# Mutating a nanobody against a putative quinol monooxygenase

Target, a putative quinol monooxygenase from Marinifilaceae (possibly one domain of it): MKDQKISIVARILVREGEADTVKAELLKLADLSKSDKGCINYDLHQDKENSNLFFVYENWKNPDALQKHVESTHFTEYMKATELATEEFVVNKMIHIA

Starting nanobody: QVQLQESGGGLVQAGGSLRLSCAVSGSNFRTDDYGWYRQAPGKQREFVASITSGGIIDYRDSVKGRFTISRDNAKNTVYLQMNSLKPEDTAVYYCNAREYRGGNPFKFRNYWGQGTQVTVSS

Predicted complex (target, then binder):
Amino acid sequence: MKDQKISIVARILVREGEADTVKAELLKLADLSKSDKGCINYDLHQDKENSNLFFVYENWKNPDALQKHVESTHFTEYMKATELATEEFVVNKMIHIA
Amino acid sequence: QVQLQESGGGLVQAGGSLRLSCAVSGSNFRTDDYGWYRQAPGKQREFVASITSGGIIDYRDSVKGRFTISRDNAKNTVYLQMNSLKPEDTAVYYCNAREYRGGNPFKFRNYWGQGTQVTVSS
């Protein structure tokens, strides 16, 4: 049986001096994303040793729910608002294995 | 890794022209997207112009018709030709490279040069 649940770790490295700006946008994105259909969790983290480094741990009920999330206005507005301030953005799609 | 070095900035009278260059090393130049951004004192860095690896070009509305972005794949260089310069164009201009892993929009890095000062006097 294929696992339909999709787990996400997004790694977001912010340019020096931009952490507060991007954090505000991430908090807004996380709040809105928790209400997206099929969102199981959307947990925003900031690294304890590098204040410019953020992680989002997410679980989505199926690939379609994730696709609708990345097409949403709140996601596309987040990307537009922060792309200049983001040094690296990496989304890993994952299968839960243990 | 990717290194960007801007040049061509300076002091110019209103109505004048400058050509900025961005020499790129450490990347597959043809596959990355490039842009020019600017930052005036006390302001946020703002978009000026971009050119994708596929040749799609975009401009900030206030510079359309005055500025031209281009790329030279043989020289690994991005240019910004700035004509009809105005005092409000005064800023540090930054070259940007957007590198995507495998063309994936959700796996990217931004690289920035150190900037070149453009000052337009009235």

The site comprised a target strand running from Glu87 to Lys93, the adjoining Thr86, and the helical residues Val70, Phe75, Met79, Glu83 and Leu84. The nanobody's CDR3 loop paired with the strand through backbone hydrogen bonds, while its framework residues Tyr37 and Trp112 rested on target Leu84. Numbering is sequential along each chain, not by an antibody scheme.

All structures and binding outcomes here were predicted by computation, and none was measured. Each step mutated the best design so far and was compared with it.

## 1. Phe108Ile

Binder Phe108, in CDR3, lay against target Met79, Thr86 and Phe89. Replacing it with isoleucine brought a large predicted loss, and no reliable binding mode emerged. A short, branched side chain may fit this hydrophobic patch poorly.

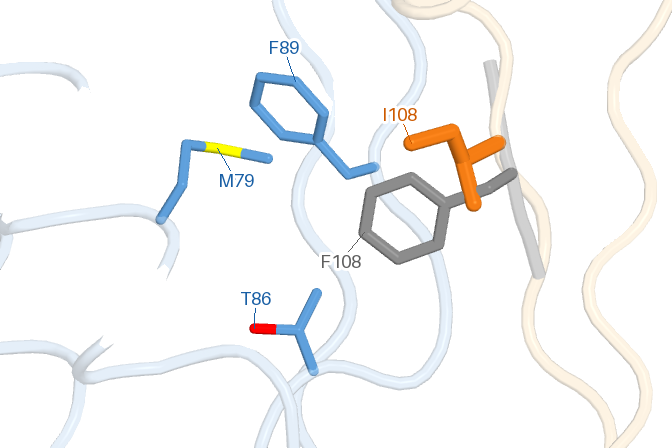
Phe108Ile near target Met79, Thr86 and Phe89, with the old side chain gray, the new one orange and target residues blue. Each close-up shows one of several predicted models, with close polar atoms joined by dashes; some don't hold up in repeat predictions, and the text doesn't count them.

## 2. Arg98Lys, Phe108Met and Arg109Tyr

Alongside the change at 108, this step replaced two CDR3 arginines, Arg98 and Arg109, which formed salt bridges with target Glu83 and Glu88, respectively. Predicted binding was essentially unchanged, and the starting design was retained. Lys98 preserved its bridge, Met108 touched only target Phe89, and Tyr109 lay against target Glu88 and Val90. Gains and losses may have offset each other.

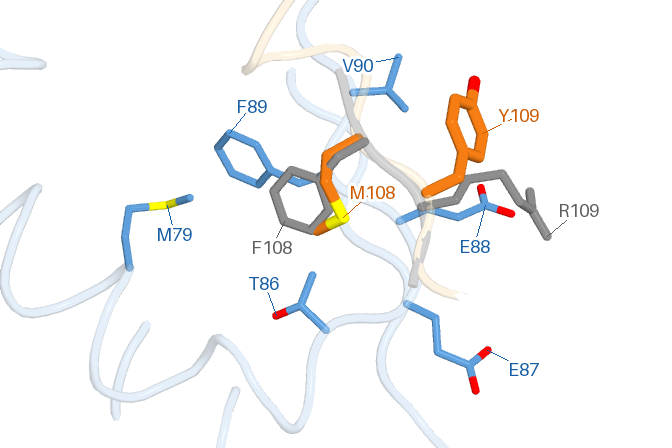
Phe108Met and Arg109Tyr near target Met79 and Thr86 through Val90.

## 3. Arg109Ile

Isoleucine replaced the arginine that leaned on target Glu88 and paired with its charge. The variant was predicted to bind far more weakly and could not be placed with confidence. Lost charge seemed an incomplete explanation, since step 2 had tolerated tyrosine here.

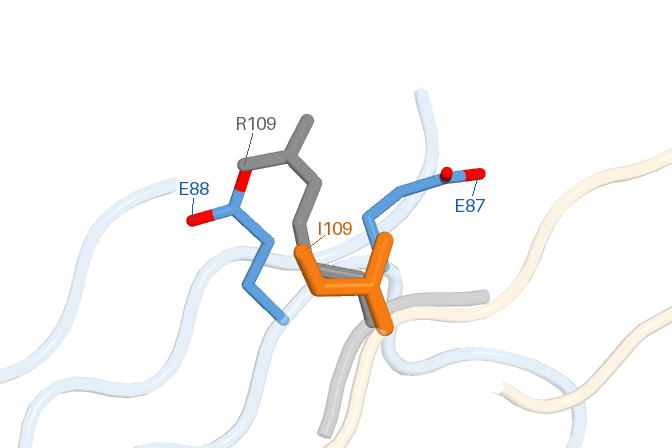
Arg109Ile beside target Glu87 and Glu88.

## 4. Arg109Phe

The same partner of target Glu88 became phenylalanine. There was no appreciable predicted change, so arginine stayed. The ring lay across target Glu88 and Val90, and this broader packing may have compensated for the missing salt bridge.

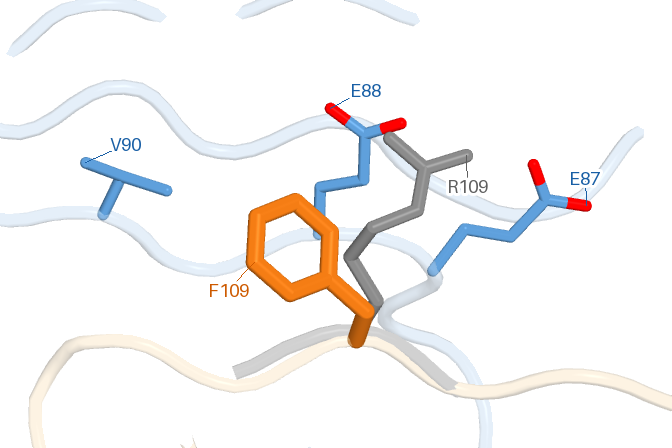
Arg109Phe beside target Glu87, Glu88 and Val90.

## 5. Phe108Trp

The binder's ring against target Met79, Thr86 and Phe89 was enlarged to tryptophan. This design was predicted to bind more tightly and became the best so far. Trp108 kept those contacts and the backbone hydrogen bond to target Phe89, and also reached target Glu83. The larger ring probably filled the space between helix and strand more fully.

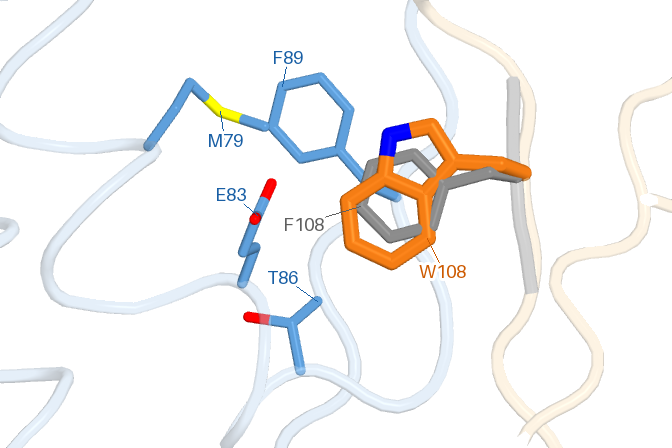
Phe108Trp among target Met79, Glu83, Thr86 and Phe89.

## 6. Asn110Asp

Binder Asn110, in CDR3, hydrogen-bonded to the backbone of target Glu83 and Thr86, and both packed and paired backbones with target Glu87. Aspartate produced a large predicted loss, with no dependable pose. Its carboxylate cannot donate hydrogen bonds to backbone carbonyls, and the nearby glutamates probably repelled it.

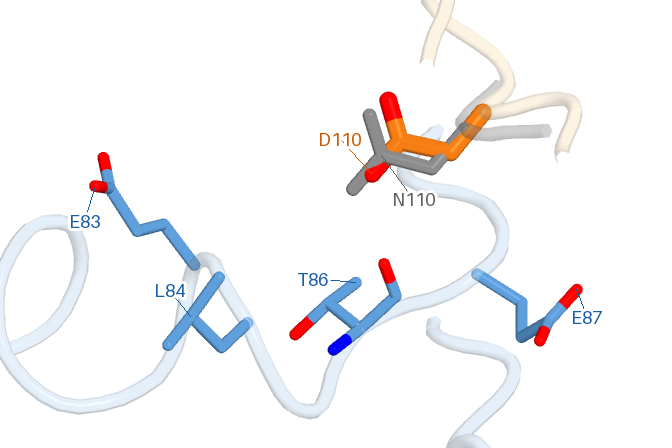
Asn110Asp near target Glu83, Leu84, Thr86 and Glu87.

## 7. Asn110Gln

Glutamine lengthened the amide side chain that bonded to the backbone of target Glu83 and Thr86. The result was a predicted gain, and the mutation was carried forward. The hydrogen bonds persisted, though packing against target Glu87 lapsed, as did Trp108's contact with target Met79. The contacts did not explain the gain, but the longer reach may have eased the bonding geometry.

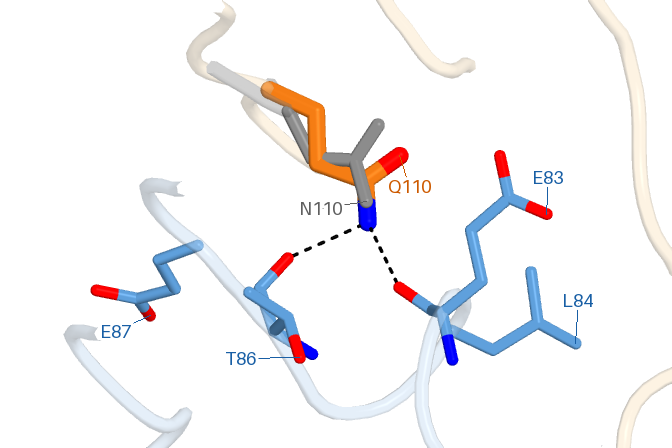
Asn110Gln near target Glu83, Leu84, Thr86 and Glu87.

## 8. Arg98Gly, Lys107Leu and Arg109Met

Both arginines bridging to target Glu83 and Glu88 were replaced, along with CDR3 Lys107, which now touched target Val90 and hydrogen-bonded to target Asn92. Predicted binding weakened sharply, and no credible pose remained. Removing so much positive charge opposite an acidic surface was a plausible cause, though no single mutation could be blamed.

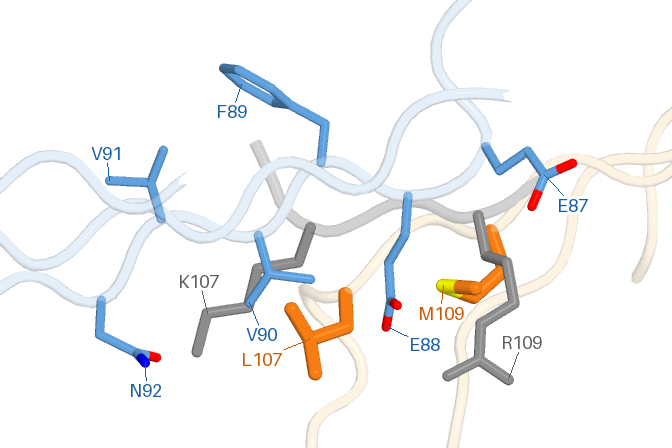
Lys107Leu and Arg109Met, overlaid on the earlier design's pose, along target Glu87 through Asn92.

## 9. Arg98Ser, Phe106Arg and Arg109Asn

The same arginines became small polar residues, while arginine replaced CDR3 Phe106, which nestled among target Val70, Phe75, Phe89 and Val91. A large predicted loss followed, leaving the binding mode uncertain. Forfeited salt bridges and a charge in a hydrophobic pocket could both have contributed.

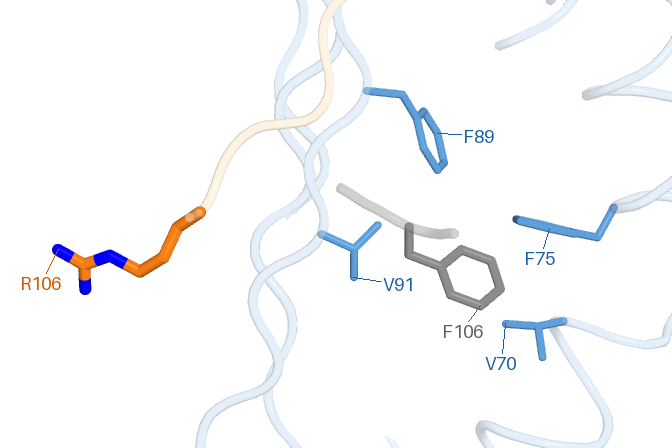
Phe106Arg, overlaid on the earlier design's pose, among target Val70, Phe75, Phe89 and Val91.

## 10. Arg98Ala, Arg101Lys and Lys107Ile

Binder Arg98 had engaged target Glu83, Lys107 had engaged target Val90 and Asn92, and Arg101, also in CDR3, had no stable partner. The variant was predicted to bind much more weakly. Ala98 made no lasting contact, Ile107 kept only target Val90, and Trp108 shifted from target Glu83 to Met79. Losing hold of Glu83 may have mattered, but was not tested separately here.

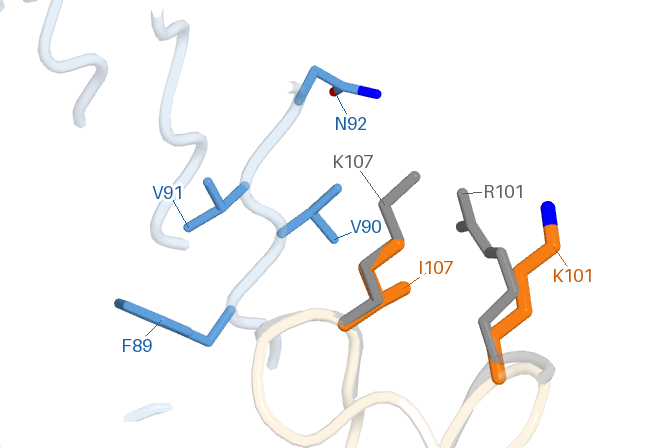
Lys107Ile and Arg101Lys near target Phe89 through Asn92.

## 11. Phe106Leu

Leucine replaced the ring in the pocket of target Val70, Phe75, Phe89 and Val91. Predicted binding stayed about level, and the mutation was not adopted at this step. Leu106 lost target Phe89 but kept the rest, including the backbone bond to Val91. The pocket apparently accepted a smaller hydrophobic residue.

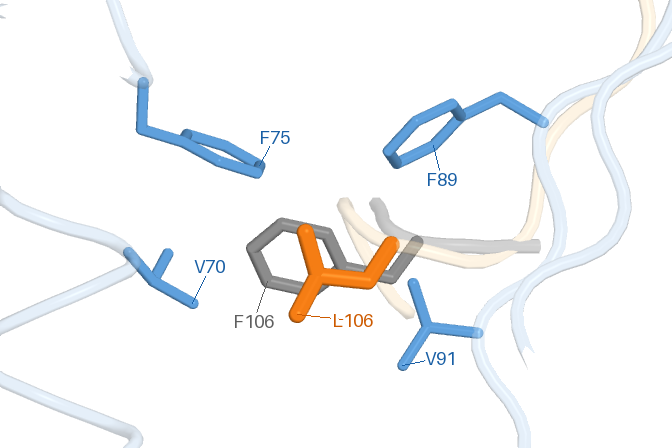
Phe106Leu among target Val70, Phe75, Phe89 and Val91.

## 12. Trp108Phe

Binder Trp108, then touching target Glu83, Thr86 and Phe89, reverted to phenylalanine while Gln110 remained. The predicted loss was large. Phe108 did not reach target Glu83, and neighboring Lys107 lost target Val90 and Asn92. Tryptophan may therefore have helped seat the surrounding loop.

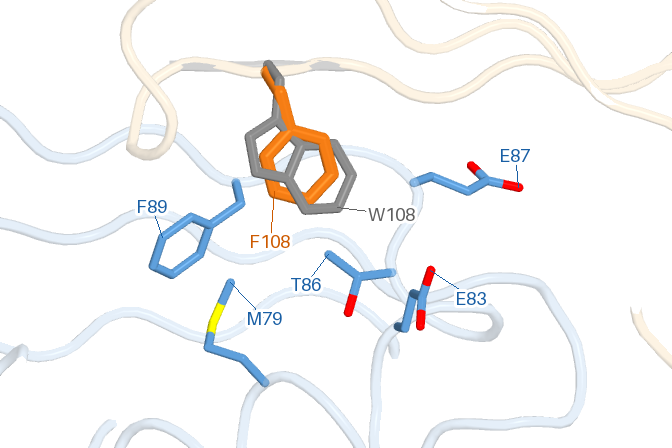
Trp108Phe near target Met79, Glu83, Thr86, Glu87 and Phe89.

## 13. Ile57Thr, Arg101Glu and Trp108Phe

The same reversion was combined with mutations at CDR2 Ile57 and CDR3 Arg101, neither of which steadily touched the target. This variant was also predicted to bind far more weakly. Thr57 and Glu101 found no partners, Phe108 touched only target Phe89, and Lys107 again disengaged. Given step 12, the reversion could have sufficed to cause the loss.

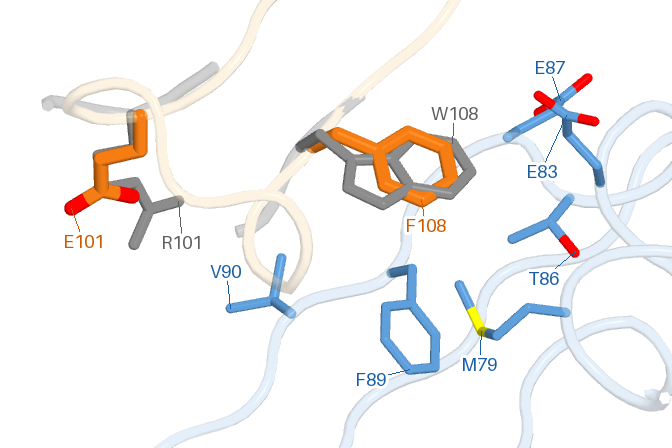
Trp108Phe and Arg101Glu near target Met79, Glu83, Thr86, Glu87, Phe89 and Val90.

## 14. Arg101His, Trp108Met and Arg109Gly

This step changed the unengaged Arg101, the tryptophan against target Glu83, Thr86 and Phe89, and the arginine paired with target Glu88. Weaker binding was predicted. Met108 retained only its backbone bond to target Phe89, and Gly109 merely grazed target Glu87 and Glu88. Reduced packing was a likely cause, though the contacts did not explain why the loss was milder than in step 12.

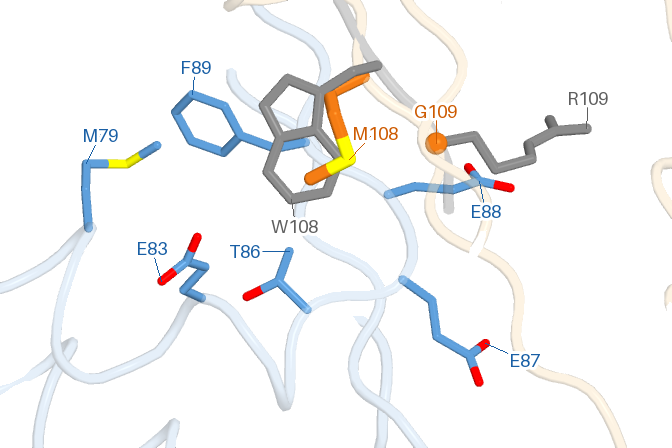
Trp108Met and Arg109Gly near target Met79, Glu83 and Thr86 through Phe89.

## 15. Arg109Tyr

Tyrosine, this time alone, replaced the arginine bridging to target Glu88. The outcome was a predicted loss. Tyr109 covered target Glu88 and Val90, much as phenylalanine had in step 4, but Lys107's hydrogen bond to target Asn92 disappeared. Tolerance of a ring here may have depended on the rest of the loop.

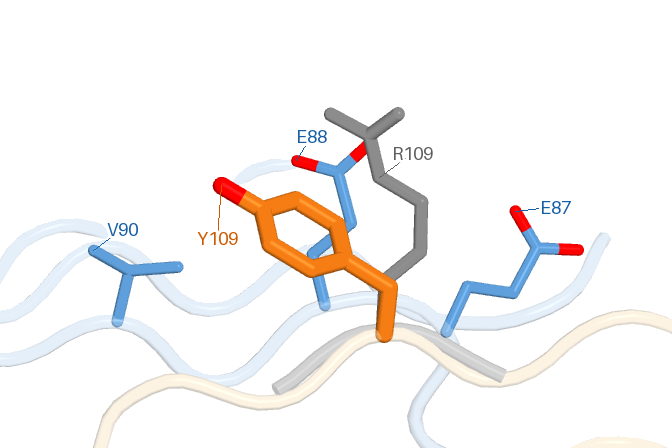
Arg109Tyr beside target Glu87, Glu88 and Val90.

## 16. Phe106Arg

Arginine replaced the ring among target Val70, Phe75, Phe89 and Val91, with no other mutation. The design was predicted to bind more weakly. Arg106 held on to target Val91 only, and a new salt bridge from binder Arg101 to target Glu88 did not make up the difference. A charged group probably suited this nonpolar pocket poorly.

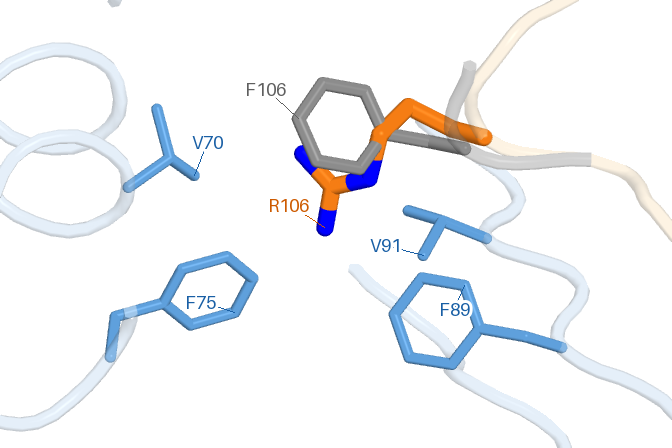
Phe106Arg among target Val70, Phe75, Phe89 and Val91.

## 17. Arg98Glu

Glutamate reversed the charge of the binder residue paired with target Glu83. Predicted binding fell steeply, and no convincing complex was obtained. An attraction had presumably become a repulsion, consistent with lysine being the only replacement tolerated here.

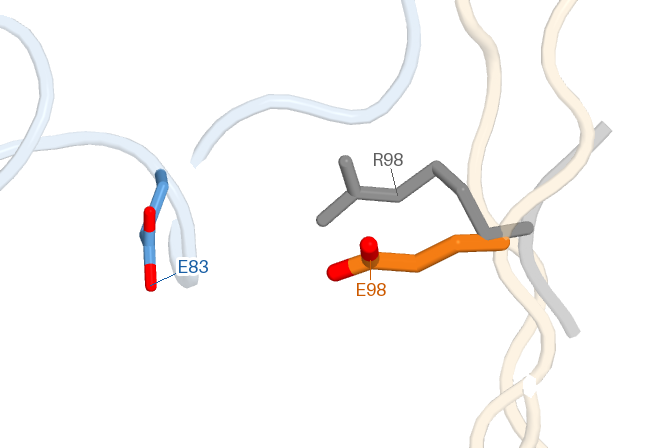
Arg98Glu opposite target Glu83.

## 18. Arg101Tyr, Asn104Asp and Phe106Leu

Two CDR3 residues without steady contacts, Arg101 and Asn104, were mutated together with Phe106 in the pocket by target Phe75. The combination was predicted to bind more tightly and became the best design so far. Tyr101 hydrogen-bonded to target Glu88 and lay against Val90, while Asp104 found no partner. Leu106 sat as in step 11, Trp108 regained target Met79, and Lys107 released target Asn92. Since leucine alone had been neutral, Tyr101 was a plausible but unproven source of the gain.

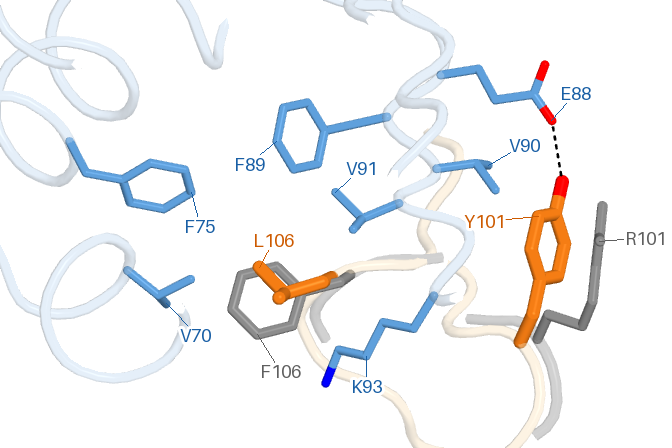
Phe106Leu and Arg101Tyr near target Val70, Phe75, Glu88 through Val91, and Lys93.

## 19. Tyr101Gln, Arg109Gly and Gln110Phe

Binder Tyr101 had engaged target Glu88 and Val90, Arg109 now leaned on Glu88 without a salt bridge, and Gln110 bonded to the backbone of target Glu83 and Thr86. Replacing them gave a large predicted loss. Gln101 and Gly109 only brushed the target, while Phe110 met target Leu84 and Glu87 but could form no side-chain hydrogen bonds. Any of these changes may have contributed.

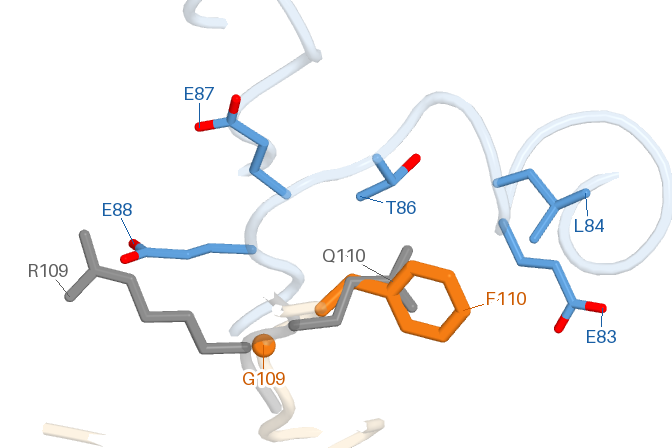
Gln110Phe and Arg109Gly near target Glu83, Leu84 and Thr86 through Glu88.

## The final design and what the target favors

The best design came from step 18 and carried Arg101Tyr, Asn104Asp, Phe106Leu, Phe108Trp and Asn110Gln. Its interface was modelled with confidence, and it was predicted to bind far more tightly than the starting nanobody.

Final sequence: QVQLQESGGGLVQAGGSLRLSCAVSGSNFRTDDYGWYRQAPGKQREFVASITSGGIIDYRDSVKGRFTISRDNAKNTVYLQMNSLKPEDTAVYYCNAREYYGGDPLKWRQYWGQGTQVTVSS

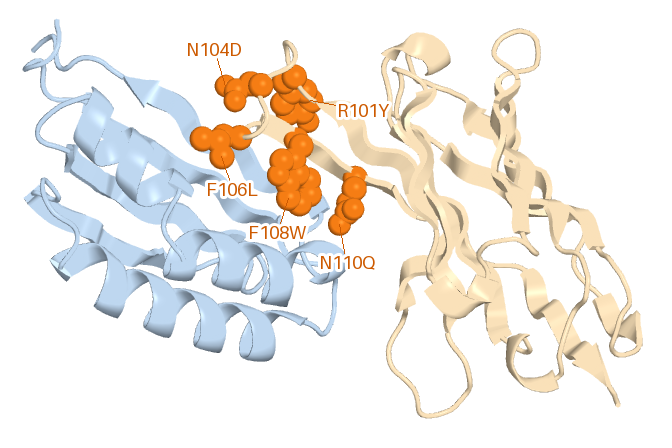
The final complex, with the target pale blue, the binder pale orange and side chains that differ from the start as orange spheres.

The predictions favored a CDR3 whose backbone at 106, 108 and 110 paired with target Val91, Phe89 and Glu87. Among side chains, they favored phenylalanine or leucine at 106 for the hydrophobic pocket, tryptophan at 108 between helix and strand, and an amide at 110, preferably glutamine alongside Trp108. Position 98 called for a positive charge facing target Glu83. Arginine was the most dependable choice at 109, and Tyr101, over target Glu88 and Val90, belonged to the best combination.

The predictions argued against acidic residues at 98 or 110, arginine at 106, isoleucine at 108 or 109, shrinking Trp108, and stripping several positive charges from the loop at once.